# A nanobody against ribosomal protein bL21

The target is large ribosomal subunit protein bL21 from Thermodesulfovibrio yellowstonii: MYAIIETGGKQFRVKSGDIVKIEKLNIEPGQEVIFDKVLLFKGNEGLKIGNPYIEGVKVKAEVIDEKKDKKVLVYSPPSKKAIHKLKGHRQWYTKIKIKEIVGG

The starting nanobody (VHH) is: EVQLVESGGGLVQPGGSLRLSCAASGFTIRDYSMHWVRQAPGKGLEWIGRISLFGSTKYAPSLKSLVTISRDNSKNTLYLQMNSLRAEDTATYYCVRITYYDDGSPTEHWGQGTTVTVSS

Predicted complex (target, then binder):
């Protein structure tokens, strides 16, 4: 089973247990994130293709690693660290672990 | 619809222990990160901790040794165990489901709360 999701303007082929690097989300590690822009789902019962997205199919993941520089719930936004354009080009990424594909 | 119902609050003596429950309906609790938050009378909200959808826990540093969050997936229920209770633990306790989407926006569902009074 797998799905193709769209996030950050890019597409990712994902399945349960995968660790994926995506565009930075600014979500604290350990938090759940849901991807509801699912372009394609391949399950045991066949293939579903969205127009452009499949309704009712979602991908659930946990954020593993990311630098937090935005407010989170009320429990104390950390003081941030300036992201500096100092090094010619430094890209921030979020690592997520795919929990499951729901609704497929 | 998503519903969260806290229970198990009440009057307890200092030094005592108490376990709060949060019964969830309309969703499967194992699939979501779940949080506990409290509000003492006349005070702001205080985050206690959370259990992630993968089962890992995180707690506010000041409460880390005093509380434990767990869940029973067969009962669709979240728990907060509190030990060595003090007068300052008097508060209304809420369970909260918090879900983020990939644009960073959160969606929150709150229970109605259960009141704990620590009185000597």
């Amino acid at each position: 089973m797998y799905a193709i999701i769209e996030t950050g303007g890019k597409q990712f082929r994902v399945k349960s247990g995968d660790i994926v690097k995506i565009e930075k989300l600014n979500i604290e590690p350990g938090q759940e994130v849901i991807f509801d822009k699912v372009l394609l789902f391949k399950g045991n019962e066949g293939l579903k293709i969205g127009n452009p997205y499949i309704e009712g199919v979602k991908v659930k993941a946990e954020v593993i690693d990311e630098k937090k520089d935005k407010k989170v719930l009320v429990y104390s936004p950390p003081s941030k660290k300036a992201i500096h354009k100092l090094k010619g080009h430094r890209q921030w990424y979020t690592k997520i672990k795919i929990k499951e594909i729901v609704g497929g | 619809e998503v519903q969260l119902v806290e229970s198990g609050g009440g009057l307890v003596q200092p030094g005592g222990s108490l376990r709060l429950s949060c019964a969830a309906s309309g969703f499967t609790i194992r699939d979501y990160s779940m949080h506990w938050v409290r509000q003492a009378p006349g005070k702001g909200l205080e985050w206690i901790g959370r259990i992630s959808l993968f089962g890992s826990t995180k707690y506010a540093p000041s409460l880390k040794s005093l509380v434990t969050i767990s869940r029973d997936n067969s009962k669709n229920t979240l728990y907060l165990q509190m030990n060595s209770l003090r007068a300052e633990d008097t508060a209304t306790y809420y369970c909260v489901r918090i879900t983020y989407y990939d644009d960073g926006s959160p969606t929150e569902h709150w229970g109605q709360g259960t009141t704990v009074t620590v009185s000597s």

The target site comprises strand residues Thr7, Gly30 to Phe35, Lys60 to Glu62 and Lys97 to Glu100, with loop residues Leu25, Ile27, Pro29, Asp36 and Lys37. Numbering runs sequentially along each chain, not by an antibody scheme. None of these binders has been made or assayed, so every structure and outcome is a prediction.

Each design modifies the working design, the best one so far. At first this is the starting nanobody, which has no reliable modelled position on the target.

## The three binding loops

What happens with asparagine in place of both the binder's Tyr32 (CDR1) and Arg50 (CDR2), and phenylalanine in place of Asp102 (CDR3), none of which has known contacts?

Predicted affinity falls. The nanobody still cannot be placed reliably, so no contact explains the loss and no single swap can be blamed.

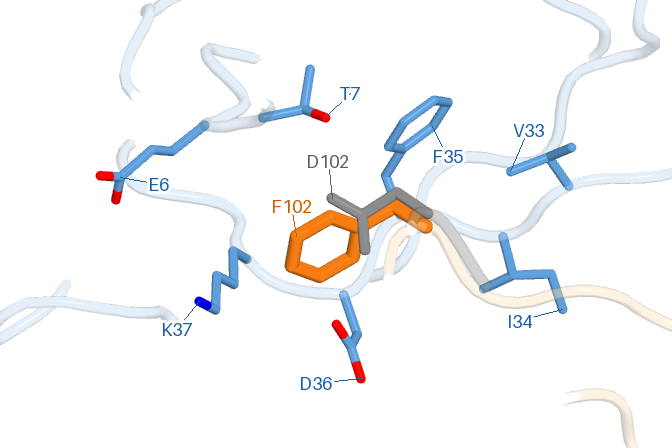
Phenylalanine (orange) in place of binder Asp102 (gray), with target residues including Ile34, Phe35 and Lys37 in blue. These views use one predicted model apiece and draw its polar contacts as dashes; some don't hold up in repeat predictions, and the text doesn't count them.

How does the binder fare with only tyrosine in place of Asp102?

Its predicted affinity drops, and its position remains uncertain. Trading this negative charge for an aromatic ring is not enough to establish an interface.

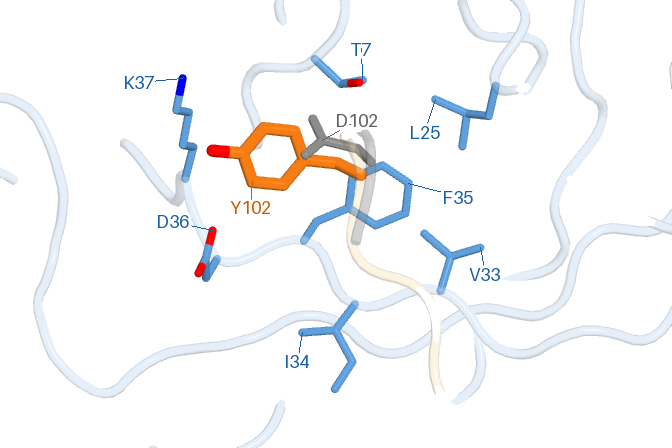
Tyrosine in place of binder Asp102, with target Ile34, Phe35 and Lys37.

What follows from isoleucine in place of the binder's Phe54 (CDR2), arginine in place of Tyr100 and tryptophan in place of Tyr101 (both CDR3)?

The result is a fall in predicted affinity. Three aromatic side chains change together, and without a dependable model of the complex their effects cannot be separated.

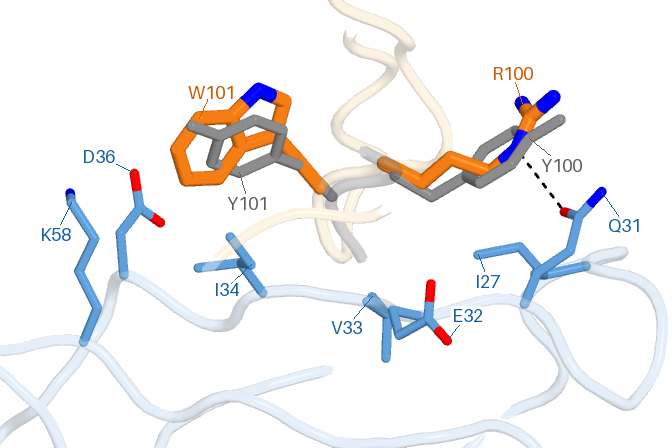
Arginine and tryptophan in place of binder Tyr100 and Tyr101, with target Ile27, Gln31, Ile34 and Asp36.

What does asparagine in place of Ser33, in the binder's CDR1, do?

Predicted affinity goes down. The swap exchanges a small hydroxyl side chain for a longer amide, but neither version gives trustworthy contacts to explain the difference.

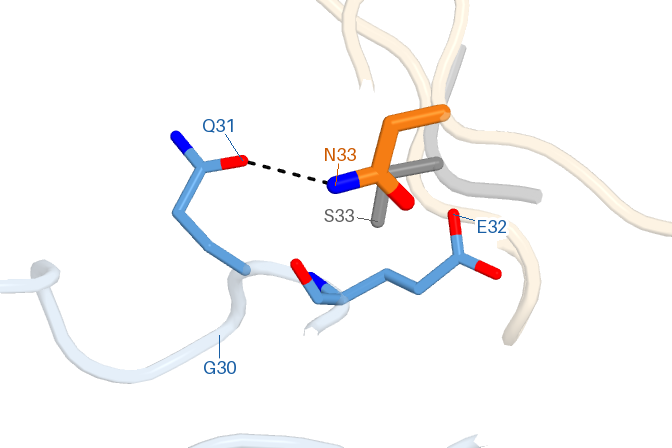
Asparagine in place of binder Ser33, with target Gly30, Gln31 and Glu32.

What if the binder has lysine in place of Asp31 (CDR1) and methionine in place of Asp102?

Predicted affinity falls here too. Removing two negative charges and adding a positive one yields no settled binding mode, and the cause is unclear.

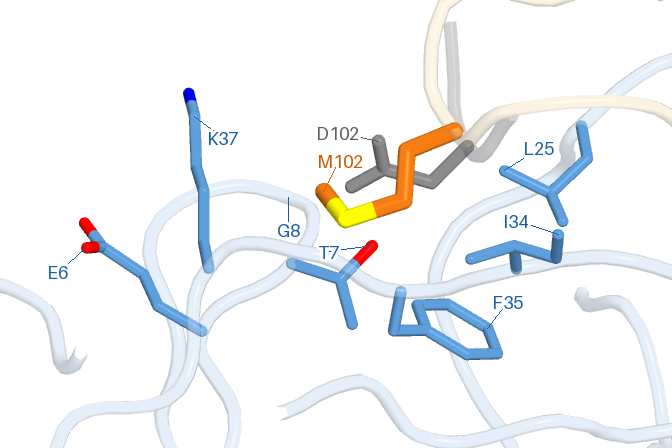
Methionine in place of binder Asp102, with target Thr7, Leu25, Phe35 and Lys37.

How does asparagine in place of the binder's Tyr101 affect the design?

It lowers predicted affinity, again with no reliable contacts to interpret. The starting nanobody remains the working design.

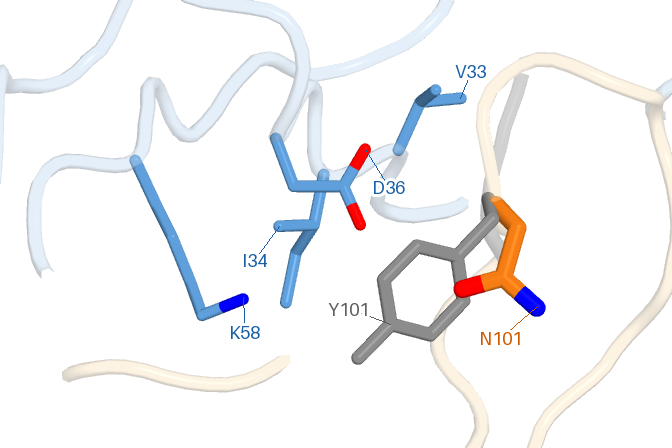
Asparagine in place of binder Tyr101, with target Ile34, Asp36 and Lys58.

What comes of histidine in place of the binder's Tyr32, arginine in place of Ser56 (CDR2) and tyrosine in place of Asp102?

Predicted affinity rises sharply, and all three swaps enter the working design, which now docks in a defined way. Binder His32 rests against target Glu32 and hydrogen-bonds to it. Binder Tyr102 pairs backbone to backbone with target Ile34, lies against Phe35 and Lys37, and hydrogen-bonds to that lysine. Binder Arg56 makes no lasting contact.

Histidine plausibly suits the acidic glutamate as a compact hydrogen-bond donor. Since Tyr102 alone does not help, the gain appears to need at least one of its companion swaps.

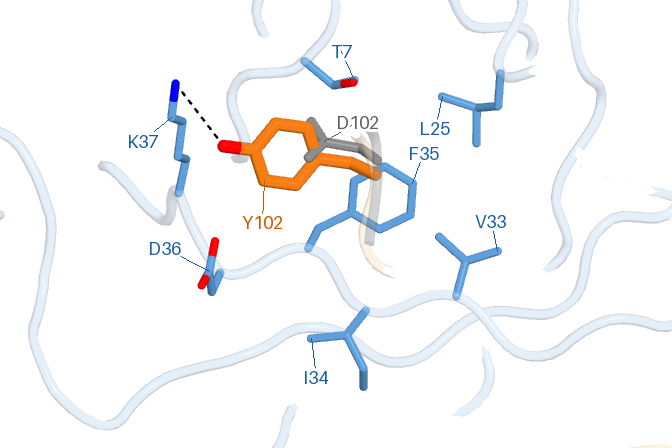
Tyrosine in place of binder Asp102, with target Thr7, Ile34, Phe35 and Lys37.

## CDR3 and the periphery

Binder Tyr101 now leans on target Ile34 and Asp36. What happens with serine in its place?

Predicted affinity rises, and the working design keeps the swap. Ser101 only grazes target Ile27, Val33 and Ile34. A small residue may let its neighbors settle along the target strand more easily. Asparagine here does not help the starting nanobody, so the benefit may be specific to serine or require an established interface.

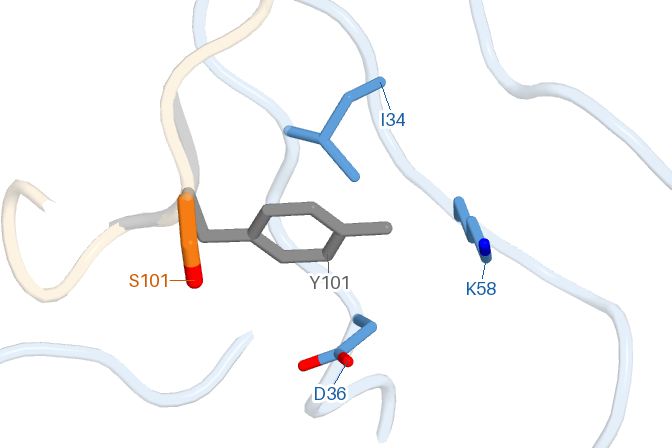
Serine in place of binder Tyr101, with target Ile34, Asp36 and Lys58.

Further along CDR3, binder Gly104 brushes target Leu25 and Ile27. What is the effect of serine in its place?

Predicted affinity falls steeply, and the complex is no longer well defined. The loop may need a backbone conformation that favors glycine, or there may be no room for a side chain.

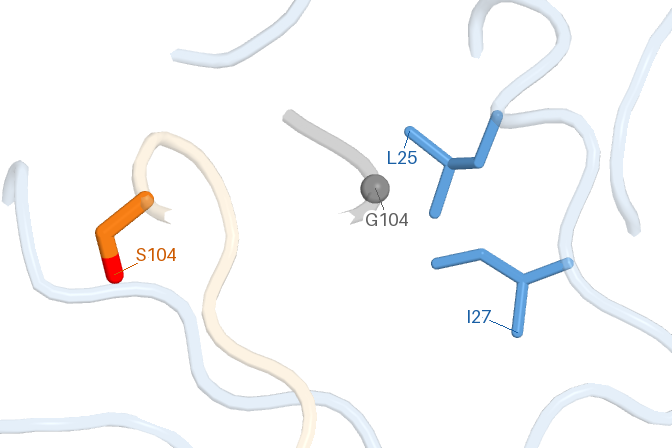
Serine in place of binder Gly104, overlaid on the working design's pose, with target Leu25 and Ile27.

Neither binder Arg30 (CDR1) nor Glu108 (CDR3) touches the target consistently. What about serine in place of Arg30 and lysine in place of Glu108?

The pair raises predicted affinity, and both swaps are carried forward. Neither new residue holds a contact either, so the interface does not explain the gain or show which swap matters.

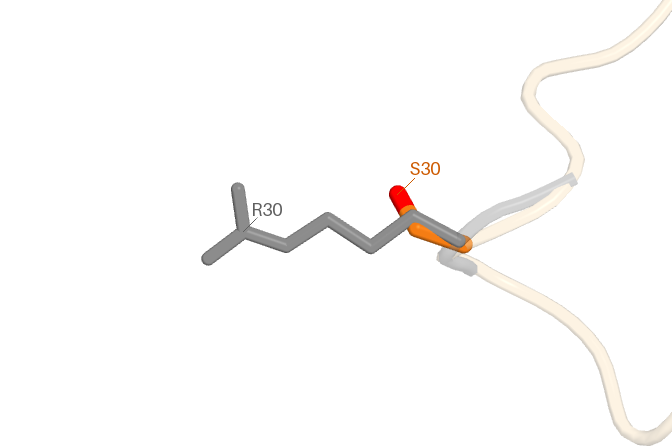
Serine in place of binder Arg30, with no target residue near enough to draw.

## CDR2 and CDR3 along the target strands

In CDR2, binder Leu53 nestles against target Glu32, Lys60, Ala61 and Glu62, with a backbone hydrogen bond to Glu62. In CDR3, binder Ile98 just reaches target Glu32. What happens with tryptophan in place of Leu53 and histidine in place of Ile98?

There is a large fall in predicted affinity, and the docking becomes uncertain. Tryptophan may be too bulky for leucine's space, though the polar histidine could also disturb CDR3.

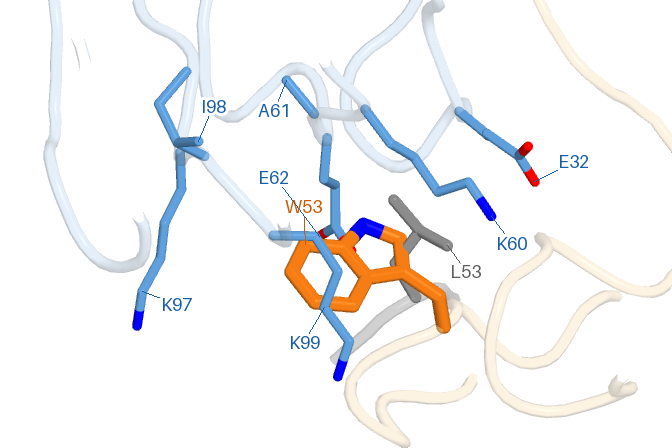
Tryptophan in place of binder Leu53, overlaid on the working design's pose, with target Glu32, Lys60, Ala61 and Glu62.

Beside Leu53, binder Phe54 lies against target Glu62, Lys97 and Lys99, and its backbone also bonds to Glu62. How does the design fare with glutamine in place of Leu53 and asparagine in place of Phe54?

Predicted affinity plunges, leaving no reliable placement. Although this target patch is charged, its lysines and glutamates have hydrocarbon stems, which nonpolar side chains probably cover better than two amides do.

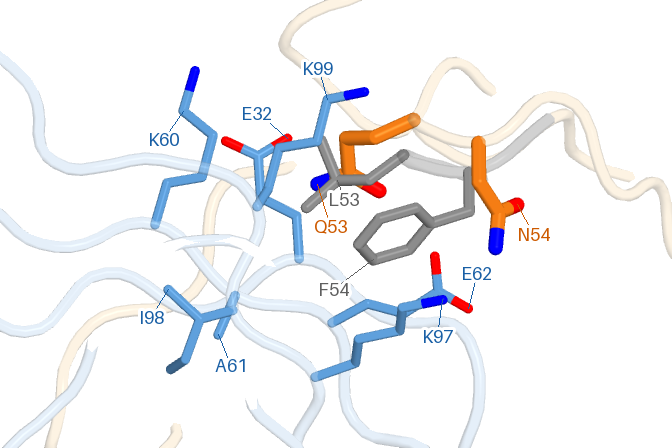
Glutamine and asparagine in place of binder Leu53 and Phe54, overlaid on the working design's pose, with target Lys60, Glu62, Lys97 and Lys99.

Binder Ser52 (CDR2) hydrogen-bonds to target Glu62, while binder Tyr102 engages target Ile34, Phe35 and Lys37. What follows from threonine in place of Ser52 and asparagine in place of Tyr102?

Predicted affinity holds about level, and the working design is unchanged. Thr52 keeps the hydrogen bond and adds packing against target Gly30 and Glu62. Asn102 still meets target Phe35 and bonds to Thr7, but loses the Ile34 and Lys37 contacts. Both swaps may be tolerated, or a gain may offset a loss.

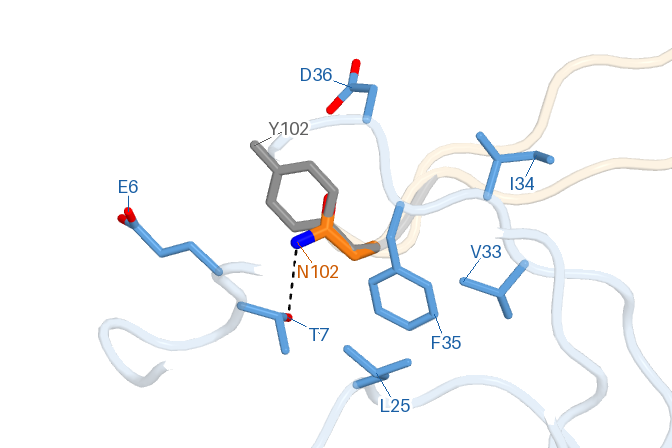
Asparagine in place of binder Tyr102, with target Thr7, Ile34 and Phe35.

## Around target Glu32 and Glu62

Binder His32 touches target Glu32 and hydrogen-bonds to it. What does the original tyrosine in place of His32 do?

Predicted affinity falls sharply, and the defined binding mode disappears. This single swap shows that the working design depends on His32. The longer tyrosine probably cannot present its hydroxyl to the glutamate with suitable geometry.

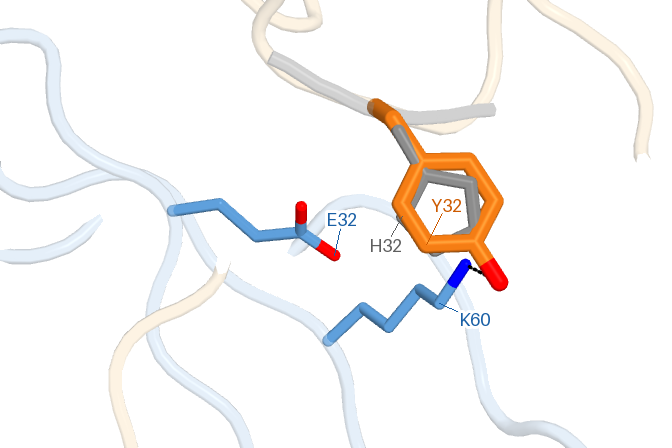
Tyrosine in place of binder His32, with target Glu32 and Lys60.

Binder Leu53 contacts target Glu32 and Glu62, as well as Lys60 and Ala61. What happens with arginine in its place?

A steep drop in predicted affinity follows, with no dependable docking. Despite the nearby acids, the position seems to call for leucine's moderate size and nonpolar surface, which also fits the designs containing tryptophan and glutamine. Target Lys60 might additionally repel arginine.

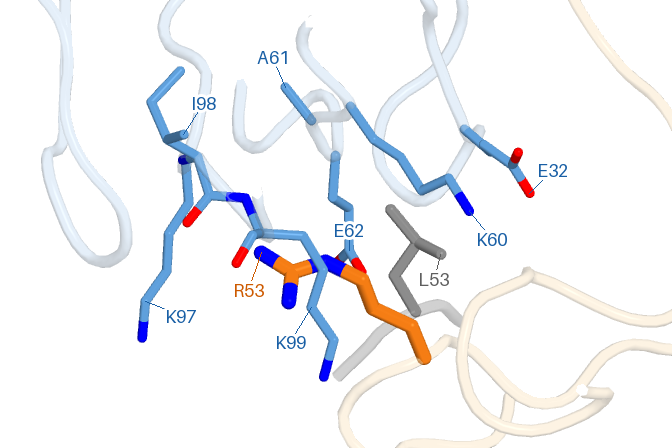
Arginine in place of binder Leu53, overlaid on the working design's pose, with target Glu32, Lys60 and Glu62.

Binder Phe54 sits against target Glu62, Lys97 and Lys99. How does histidine in its place compare?

Predicted affinity is far lower, and the binder's position is unresolved. A ring alone is apparently insufficient: histidine, like asparagine, is smaller and more polar than phenylalanine and may cover the lysine stems poorly.

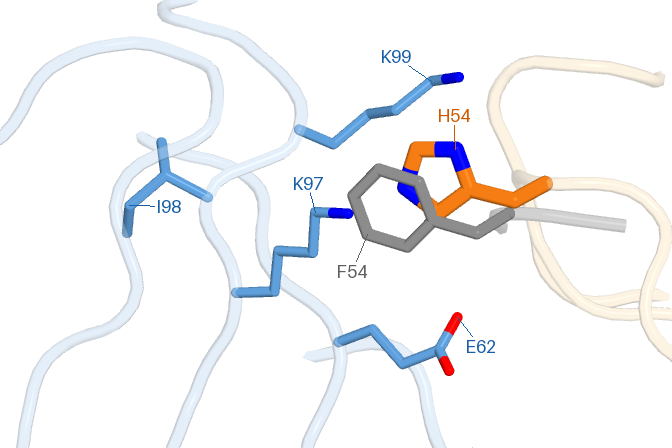
Histidine in place of binder Phe54, overlaid on the working design's pose, with target Glu62, Lys97 and Lys99.

Binder Tyr100 rests on target Ile27 and Gln31 and pairs its backbone with those of target Glu32 and Ile34. What comes of isoleucine in place of Tyr100, together with tyrosine in place of His32, the binder's partner for Glu32?

Predicted affinity falls heavily, and no clear complex emerges. Losing His32 could account for this alone, so isoleucine's own effect is unknown.

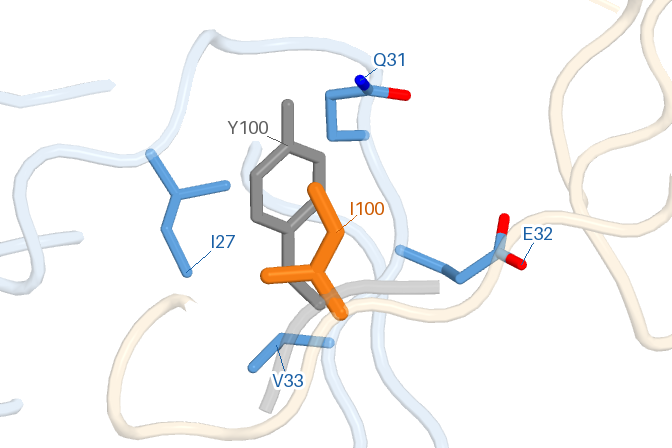
Isoleucine in place of binder Tyr100, with target Ile27, Gln31 and Glu32.

Binder His32, Tyr100 and Gly104 meet the target between Leu25 and Ile34. What happens with tyrosine in place of His32, leucine in place of Tyr100 and phenylalanine in place of Gly104?

The design suffers a large fall in predicted affinity and cannot be placed reliably. It removes both His32 and Gly104, each sensitive to replacement on its own, so it says little about leucine at position 100.

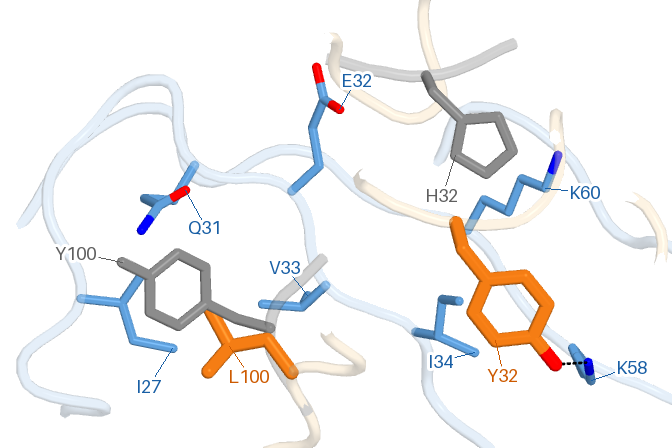
Leucine and tyrosine in place of binder Tyr100 and His32, with target Ile27, Gln31, Glu32 and Lys60.

## The whole interface

The best design overall carries Ser30, His32, Arg56, Ser101, Tyr102 and Lys108, and its predicted affinity is far above that of the start. Its sequence is: EVQLVESGGGLVQPGGSLRLSCAASGFTISDHSMHWVRQAPGKGLEWIGRISLFGRTKYAPSLKSLVTISRDNSKNTLYLQMNSLRAEDTATYYCVRITYSYDGSPTKHWGQGTTVTVSS

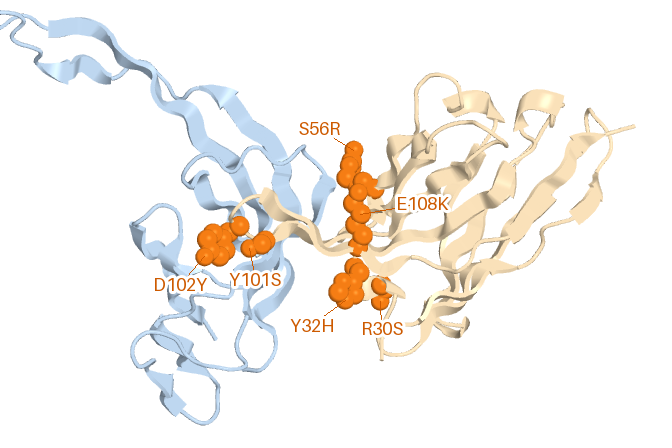
The final complex, with the target pale blue, the binder pale orange and side chains that differ from the start as orange spheres.

The predictions favor a binder that pairs its CDR3 backbone with the target strand at Glu32 and Ile34, through binder Tyr100 and Tyr102, while supplying hydrogen bonds to two target glutamates. Binder His32, Thr99 and the Ser33 backbone serve target Glu32. Binder Ser52 and the backbones of Leu53 and Phe54 serve target Glu62.

Among binder side chains, they favor histidine at 32, a medium-sized nonpolar residue such as leucine at 53, and a nonpolar ring such as phenylalanine at 54. In CDR3 they prefer serine to tyrosine at 101, and glycine at 104. Threonine at 52 and asparagine at 102 are tolerated together, while the need for Tyr100's ring remains unsettled. Ser30 and Lys108 help as a pair without steady contacts.

The swaps to avoid, by these predictions, are tyrosine at 32, a side chain at 104, and polar, charged or oversized replacements in the Leu53 and Phe54 pair, even though the target surface beneath them is charged.